# Reading a minibinder interface against a bacterial anti-sigma factor antagonist

A phenylalanine sits among leucines, valines and alanines on a largely helical face of the target, a bacterial anti-sigma factor antagonist. Serines and charged side chains share this site, which a 94-residue minibinder meets with its second and third helices. All structures and outcomes here are computed predictions rather than measurements, and real binding may differ.

Target sequence: MQVDQSREDKVLIVSLTGRFDAQSAGEVESSLNSSMEKGEVNILVDMQGVEYISSAGLRVLLATAKKISAQKGKLVLCALRPYVQEVFEVAGFNTIFQITQNTESAMEAF

Starting binder: SIITKKQGKAIIKAIKKDYKKSSKALKKAGKKADLNDDQKEKFGDQMEVDEIAAGSFIKLLKKNLDNNKAYQRILKKGLLLMADYVGDLISMLQ

This is the structural model for those sequences.
């Protein structure tokens, strides 16, 4: 799992590449938590590079959404690959998160 | 093969009953597992993911009772997903 961060306007863009599973979830969660502790309240998770997500990955996203909401911020996801999108649809996470096709569309949500 | 609407409803009822039993058992196991505070929080969040997924799975099955092809696809995917999520929860207790 590769975790890259960049900023556009007042949005932190967190780009994930690889498998978002139990083995990588801790690294991703630590990166997101550190950013929120530094005051980031507008976070875009770019999932373009995510080939697979497990329940551990979904847990990290849900926990992050709760923390961001508590700080009156916004969490947006974008660029779900077909397999990941199917997981979200069956598991109902497509109705919990704001999900856009790409980063450009996601920026409009902030 | 074709699943009748009556069979589809019976399958949904069975899934709901089995999920209630497994969820209760996993909550009890989590309380007995001597988890530290961080592990308890993660286990609780993982249980919430499982609950959301189960609710969505059941809702989608109900929505597609009259669409046999969609119903069967959702059933297969959802059963596999729920089995994986139970496995993940069990792994957190070891």
């Amino acid at each position: 799992m590769q975790v890259d961060q960049s900023r556009e306007d007042k949005v932190l863009i967190v780009s994930l590449t690889g498998r978002f599973d139990a083995q990588s979830a801790g690294e991703v969660e630590s990166s997101l938590n550190s950013s929120m502790e530094k005051g980031e309240v507008n976070i875009l998770v770019d999932m373009q590079g995510v080939e697979y997500i497990s329940s551990a990955g979904l847990r990290v996203l849900l926990a992050t959404a709760k923390k961001i909401s508590a700080q009156k911020g916004k969490l947006v996801l974008c660029a779900l690959r077909p397999y990941v999108q199917e997981v979200f649809e069956v598991a109902g996470f497509n109705t919990i998160f704001q999900i856009t096709q790409n980063t450009e569309s996601a920026m409009e949500a902030f | 093969s074709i699943i009748t609407k009556k069979q589809g409803k019976a399958i949904i009822k069975a899934i709901k009953k089995d999920y209630k039993k497994s969820s209760k058992a996993l909550k009890k196991a989590g309380k007995k597992a001597d988890l530290n505070d961080d592990q308890k929080e993660k286990f609780g969040d993982q249980m919430e993911v499982d609950e959301i997924a189960a609710g969505s799975f059941i809702k989608l099955l109900k929505k597609n009772l009259d669409n046999n092809k969609a119903y069967q696809r959702i059933l297969k995917k959802g059963l596999l997903l729920m089995a994986d999520y139970v496995g993940d929860l069990i792994s957190m207790l070891q």

Each mutant is built on the running best, initially the starting binder, and compared with it. Substitutions always belong to the binder.

## Ile52→Leu

Is predicted binding preserved, improved, or reduced following Ile52→Leu? Reduced, so isoleucine stays. From helix 2, it nestles against target Leu62, Phe93 and Ile96, whereas leucine reaches only Ile96. The two are similarly hydrophobic, so the difference in branching probably spoils the fit.

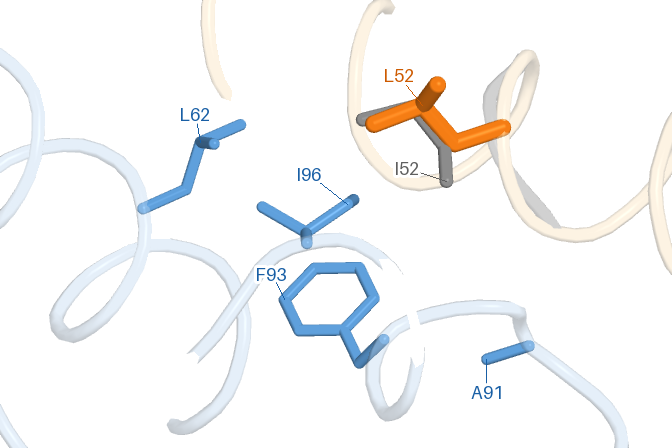
Ile52→Leu, with the old side chain gray, the new one orange, and target Leu62, Ala91, Phe93 and Ile96 blue. These views use one predicted model apiece and draw its polar contacts as dashes; the text follows the consensus of the predictions, so the two can differ.

## Val49→Phe and Gly78→Lys

Is the expected effect of Val49→Phe with Gly78→Lys on affinity enhancing, neutral, or detrimental? Strongly detrimental, and both are dropped. Val49 in helix 2 lies among target Ser55, Leu58, Arg59 and Phe93, while Gly78 in helix 3 grazes target Val90. The mutant cannot be placed reliably on the target. Either larger side chain could crowd the interface.

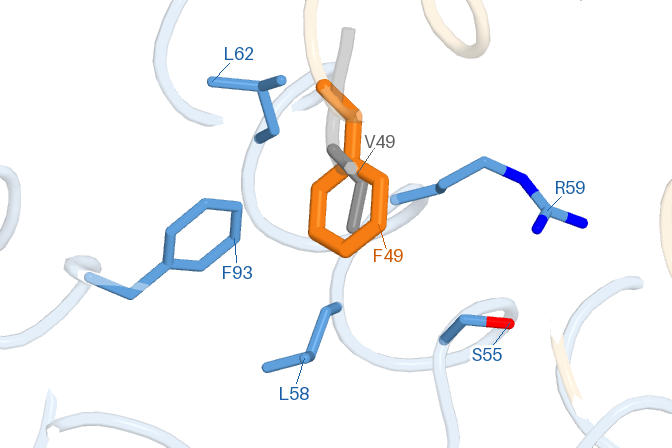
Val49→Phe beside target Ser55, Leu58, Arg59, Leu62 and Phe93.

## Lys77→Leu

Does the Lys77→Leu mutant show enhanced predicted affinity over the running best? Yes, enhanced, and it is carried forward. This helix 3 position trades a salt bridge with target Glu86 for packing against target Tyr83, Glu86 and Val90. Binder Phe57 also gains a backbone hydrogen bond to target Val90. Covering nonpolar surface appears to outweigh the charge pair.

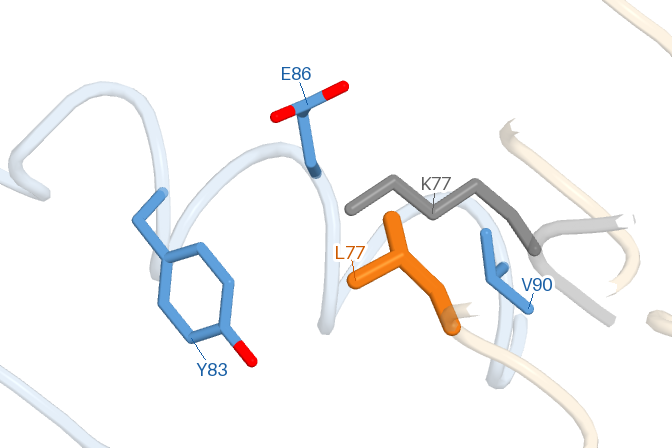
Lys77→Leu beside target Tyr83, Glu86 and Val90.

## Asp45→Glu and Asp88→Thr

Is modelled binding preserved, improved, or reduced following Asp45→Glu and Asp88→Thr? Improved, and both join the running best. In helix 2, the longer glutamate forms a salt bridge with target Arg59 in place of Lys66, despite approaching the like-charged target Glu29. In helix 3, threonine keeps a hydrogen bond to target Ser55 and rests against target Ala56, whose backbone the aspartate bonded.

Nearby, binder Asp84 shifts its hydrogen bonding from target Tyr52 to Ser55. Neither substitution can be credited alone.

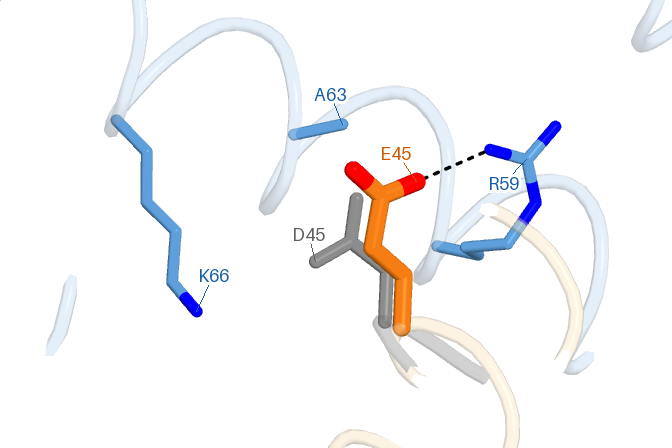
Asp45→Glu beside target Arg59, Ala63 and Lys66.

## Glu48→Leu

How would you classify the computed effect of Glu48→Leu on affinity: enhancing, neutral, or detrimental? Neutral, so glutamate stays. Leucine keeps this helix 2 position against target Leu62 but gives up the salt bridge to target Lys66, suggesting that the charge pair is dispensable.

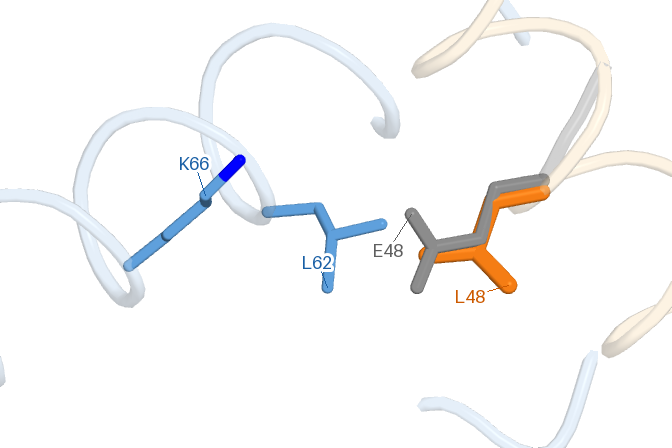
Glu48→Leu beside target Leu62 and Lys66.

## Glu48→Trp and Ser56→Tyr

Does combining Glu48→Trp with Ser56→Tyr enhance predicted affinity? No, it is greatly diminished, and neither is kept. Tryptophan still touches target Leu62 but cannot form the salt bridge to Lys66. Further along helix 2, Ser56 hydrogen-bonds to the backbone of target Val90 and Gly92. Tyrosine loses those bonds and lies against target Ala91, Gly92 and Thr95, while binder Phe57 loses its backbone bond to target Val90.

The ring may push the backbones apart, although tryptophan's bulk could also contribute.

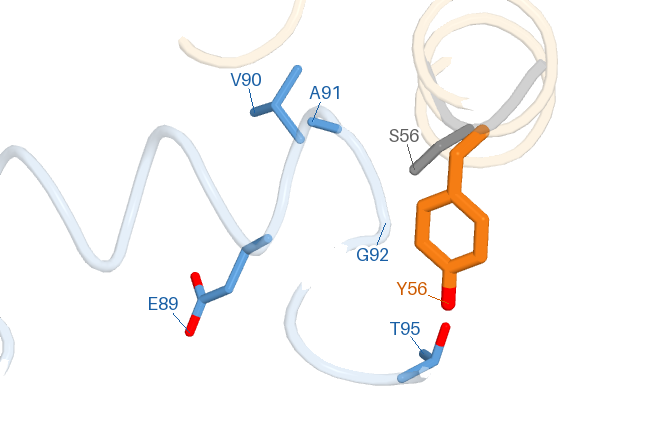
Ser56→Tyr beside target Glu89, Val90, Ala91, Gly92 and Thr95.

## Ile52→Phe and Ala53→Thr

Is expected binding preserved, improved, or reduced following Ile52→Phe and Ala53→Thr? Preserved, and the running best stands. Phenylalanine retains target Phe93 and Ile96 and adds Gly92, while threonine meets target Ala91 as alanine does. Binder Glu48 loses touch with target Leu62. Unlike leucine, the ring still reaches Phe93, which may help it fit.

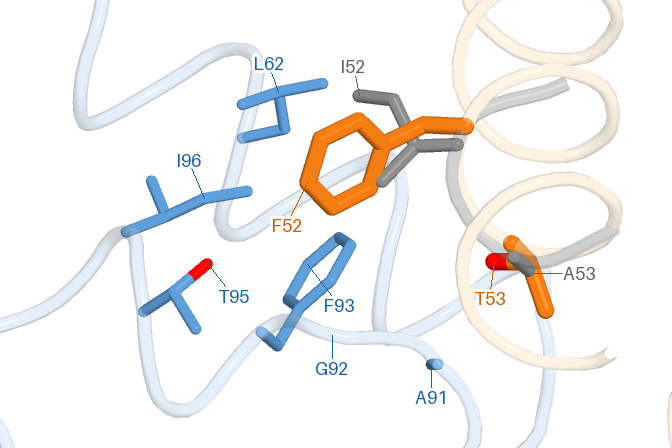
Ile52→Phe and Ala53→Thr beside target Leu62, Ala91, Gly92, Phe93 and Ile96.

## Ser56→Asn

Is Ser56→Asn predicted to be enhancing, neutral, or detrimental for affinity? Neutral, so serine remains. Asparagine hydrogen-bonds to the target backbone at Glu89 and Val90, instead of Val90 and Gly92. A compact polar side chain seems sufficient for this stretch of backbone.

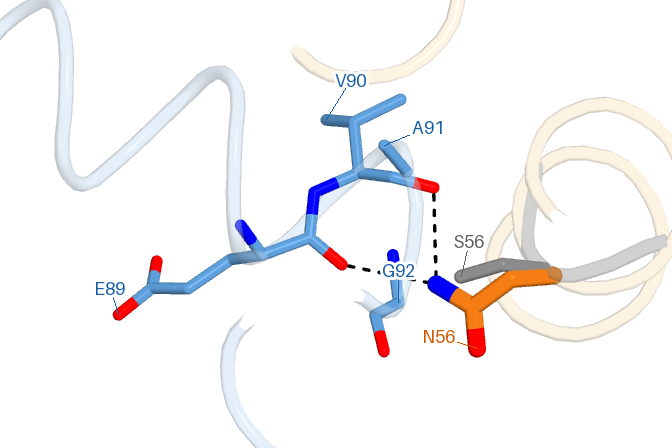
Ser56→Asn beside target Glu89, Val90, Ala91 and Gly92.

## Tyr85→Ile

Does the Tyr85→Ile mutant show enhanced modelled affinity? Yes, and it becomes the running best. Tyrosine in helix 3 only brushes target Ser55, whereas isoleucine settles against it, as does binder Asp84. Binder Ile52 regains target Leu62.

In exchange, binder Lys42 loses a salt bridge to target Glu29, and binder Gln46 loses its bond to the target Ser55 backbone. The smaller side chain may let the binder sit more snugly.

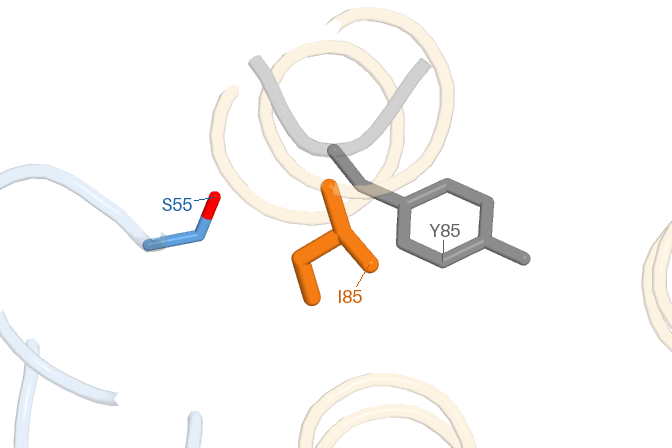
Tyr85→Ile beside target Ser55.

## Arg73→Asn

Is computed binding preserved, improved, or reduced following Arg73→Asn? Preserved, and arginine is retained. The shorter asparagine in helix 3 loses the salt bridge to target Glu86 and has no lasting target contact, while binder Leu77 picks up target Val87. The bridge may add little, or the new packing may offset its loss.

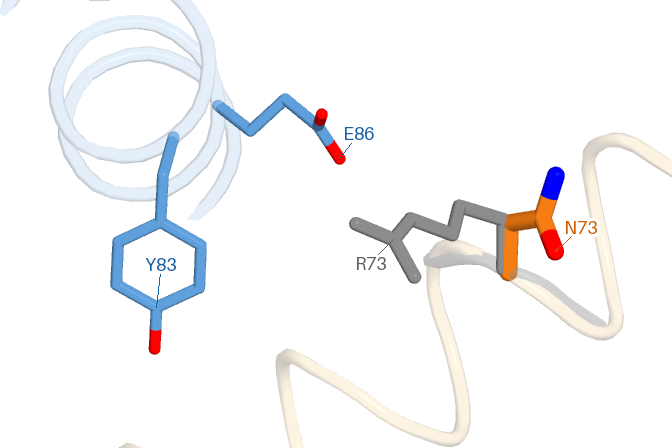
Arg73→Asn with target Tyr83 and Glu86.

## Gly30→Lys

Is the expected effect of Gly30→Lys on affinity enhancing, neutral, or detrimental? Neutral, and it is not carried forward. This position lies in helix 1, away from the interface, where neither residue steadily touches the target.

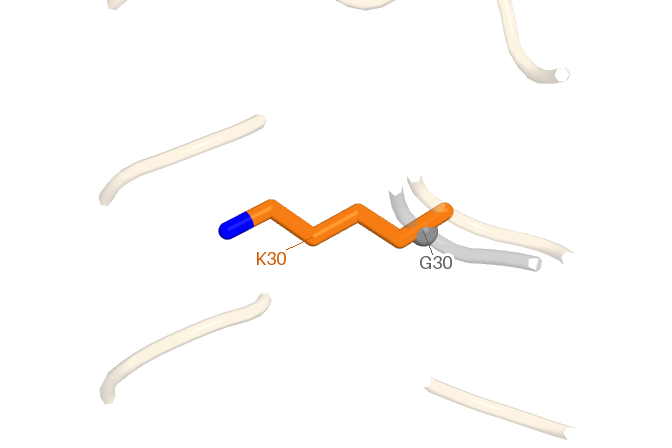
Gly30→Lys, with no target residue near enough to draw.

## Gln46→Leu

Does Gln46→Leu enhance predicted affinity over the running best? No, it is comparable, so glutamine stays. In helix 2, leucine replaces a hydrogen bond to target Ser55 with simple packing and still leans on target Arg59. Other contacts shift both ways, with binder Val49 gaining target Leu62 and binder Ile52 losing target Phe93, so the changes may cancel.

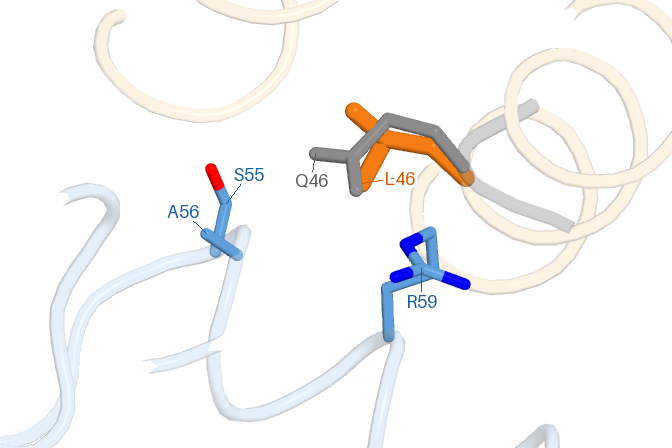
Gln46→Leu beside target Ser55, Ala56 and Arg59.

## Phe57→Trp

Is modelled binding preserved, improved, or reduced following Phe57→Trp? Preserved, leaving the running best unchanged. This helix 2 residue bonds to target Val90 backbone to backbone, which either side chain allows. Tryptophan adds packing there, while binder Thr88 loses its hydrogen bond to target Ser55.

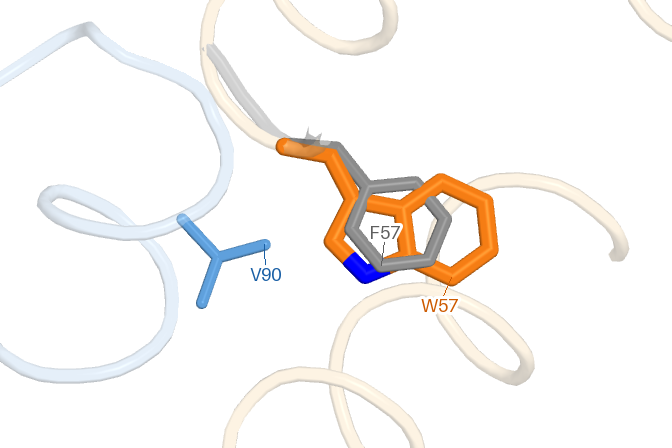
Phe57→Trp beside target Val90.

## Arg73→His

How would you classify the predicted effect of Arg73→His on affinity: enhancing, neutral, or detrimental? Neutral, so arginine stays. Histidine offers target Glu86 a hydrogen bond in place of the salt bridge. Together with the asparagine mutant, this suggests that the position does not need a positive charge.

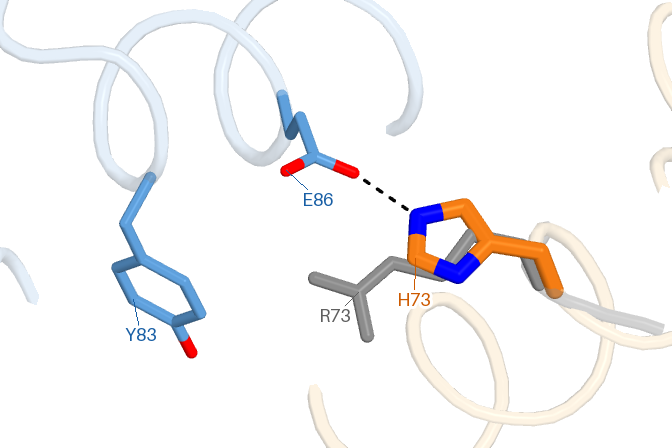
Arg73→His beside target Tyr83 and Glu86.

## Gly78→Ser

Does the Gly78→Ser mutant show enhanced computed affinity? No, comparable, and glycine remains. Like glycine, serine only skims target Val90. Among several shifts elsewhere, binder Leu81 moves from target Ala91 to Val87. A small side chain appears to fit, which does not establish whether lysine would.

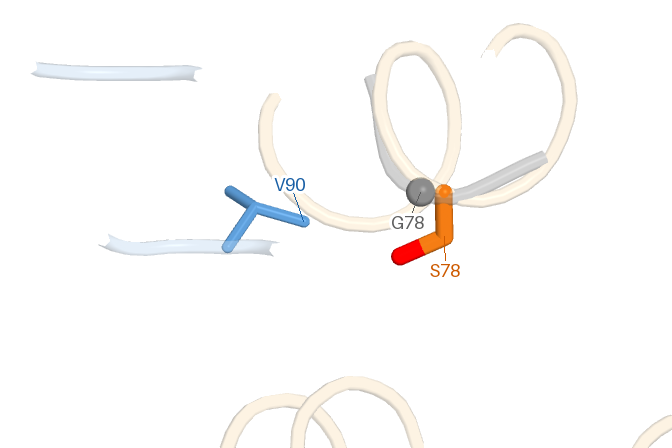
Gly78→Ser beside target Val90.

## Leu60→Arg and Leu81→Trp

Is predicted binding preserved, improved, or reduced following Leu60→Arg and Leu81→Trp? Reduced, so both leucines stay. In helix 2, arginine keeps the contact with target Val90 and adds a hydrogen bond to the target Glu89 backbone. In helix 3, tryptophan spreads beyond target Ala91 to target Ile53, Ser54, Ser55, Leu58 and Val87.

However, binder Ile52 loses its packing against target Leu62, as does binder Asp84 against target Ser55. Crowding by the ring or a charge near nonpolar surface might outweigh the added contacts, but this mutant cannot separate the two.

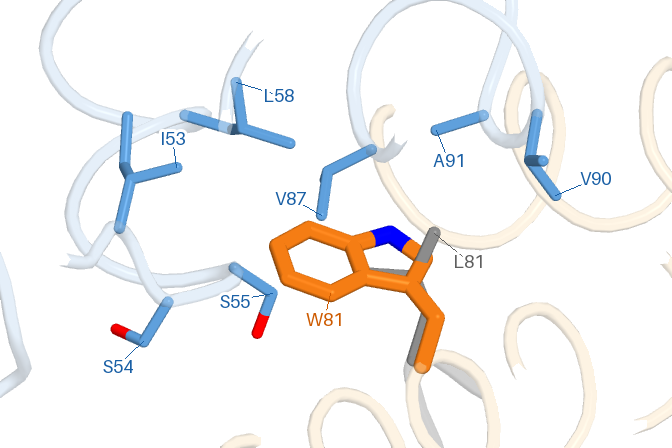
Leu81→Trp beside target Ile53, Ser54, Ser55, Leu58, Val87, Val90 and Ala91.

## Glu45→Tyr

Is the modelled effect of Glu45→Tyr on affinity enhancing, neutral, or detrimental? Neutral, and glutamate is kept. Tyrosine gives up the salt bridge to target Arg59 but removes a like charge near target Glu29 and lies along target Arg59, Ala63 and Lys66. Binder Glu41 also gains a salt bridge to target Lys67. These exchanges plausibly balance.

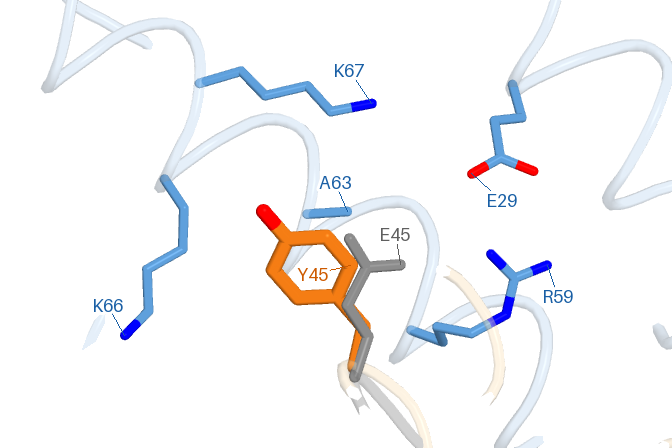
Glu45→Tyr beside target Glu29, Arg59, Ala63, Lys66 and Lys67.

## Phe57→Met

Does Phe57→Met enhance expected affinity over the running best? No, it is comparable, so phenylalanine stays. Methionine makes only glancing contact with target Val90, and the backbone hydrogen bond disappears. The contacts do not explain why this costs so little.

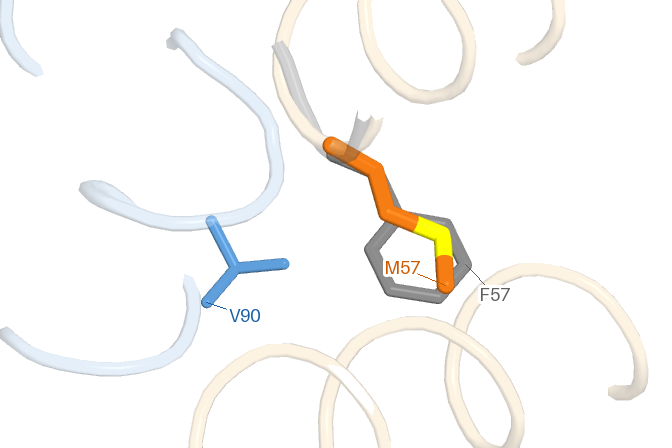
Phe57→Met beside target Val90.

## The overall best and what the predictions favor

The overall best carries Asp45→Glu, Lys77→Leu, Tyr85→Ile and Asp88→Thr. Its predicted binding is far better than the starting binder's, and its interface is modelled with confidence.

Final binder: SIITKKQGKAIIKAIKKDYKKSSKALKKAGKKADLNDDQKEKFGEQMEVDEIAAGSFIKLLKKNLDNNKAYQRILKLGLLLMADIVGTLISMLQ

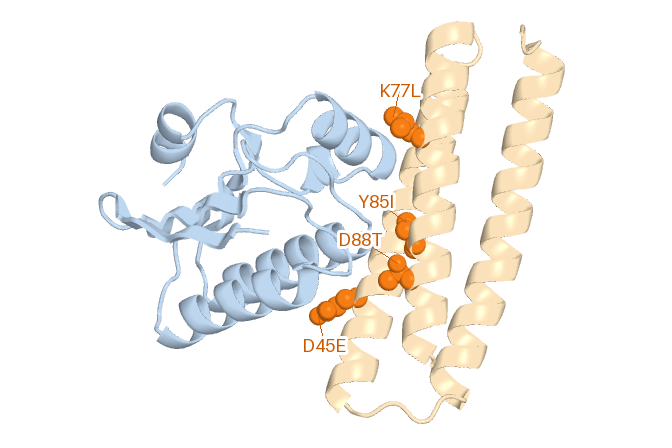
The whole final complex, with the target pale blue, the binder pale orange, and side chains that differ from the start as orange spheres.

The predictions favor a closely fitted hydrophobic center. Binder Val49 and Ile52 cover target Leu58, Leu62, Phe93 and Ile96, while binder Ala53, Leu60 and Leu81 cover target Val90 and Ala91. The clearest individual preferences are for aliphatic side chains in helix 3: leucine at 77, facing target Tyr83 and Val90, and isoleucine at 85, against target Ser55.

Around that center, they favor a compact polar residue at binder position 56 to bond with the target backbone. They also favor binder Glu45 and Thr88 as a pair, facing target Arg59 and Ser55, although tyrosine serves about as well at 45. Binder positions 46, 48, 57 and 73 tolerate some change, and the salt bridges at 48 and 73 appear optional.

The predictions disfavor leucine at binder position 52 and the paired enlargements Phe49 with Lys78, Trp48 with Tyr56, and Arg60 with Trp81. On this target, a close fit appears to matter more than added bulk.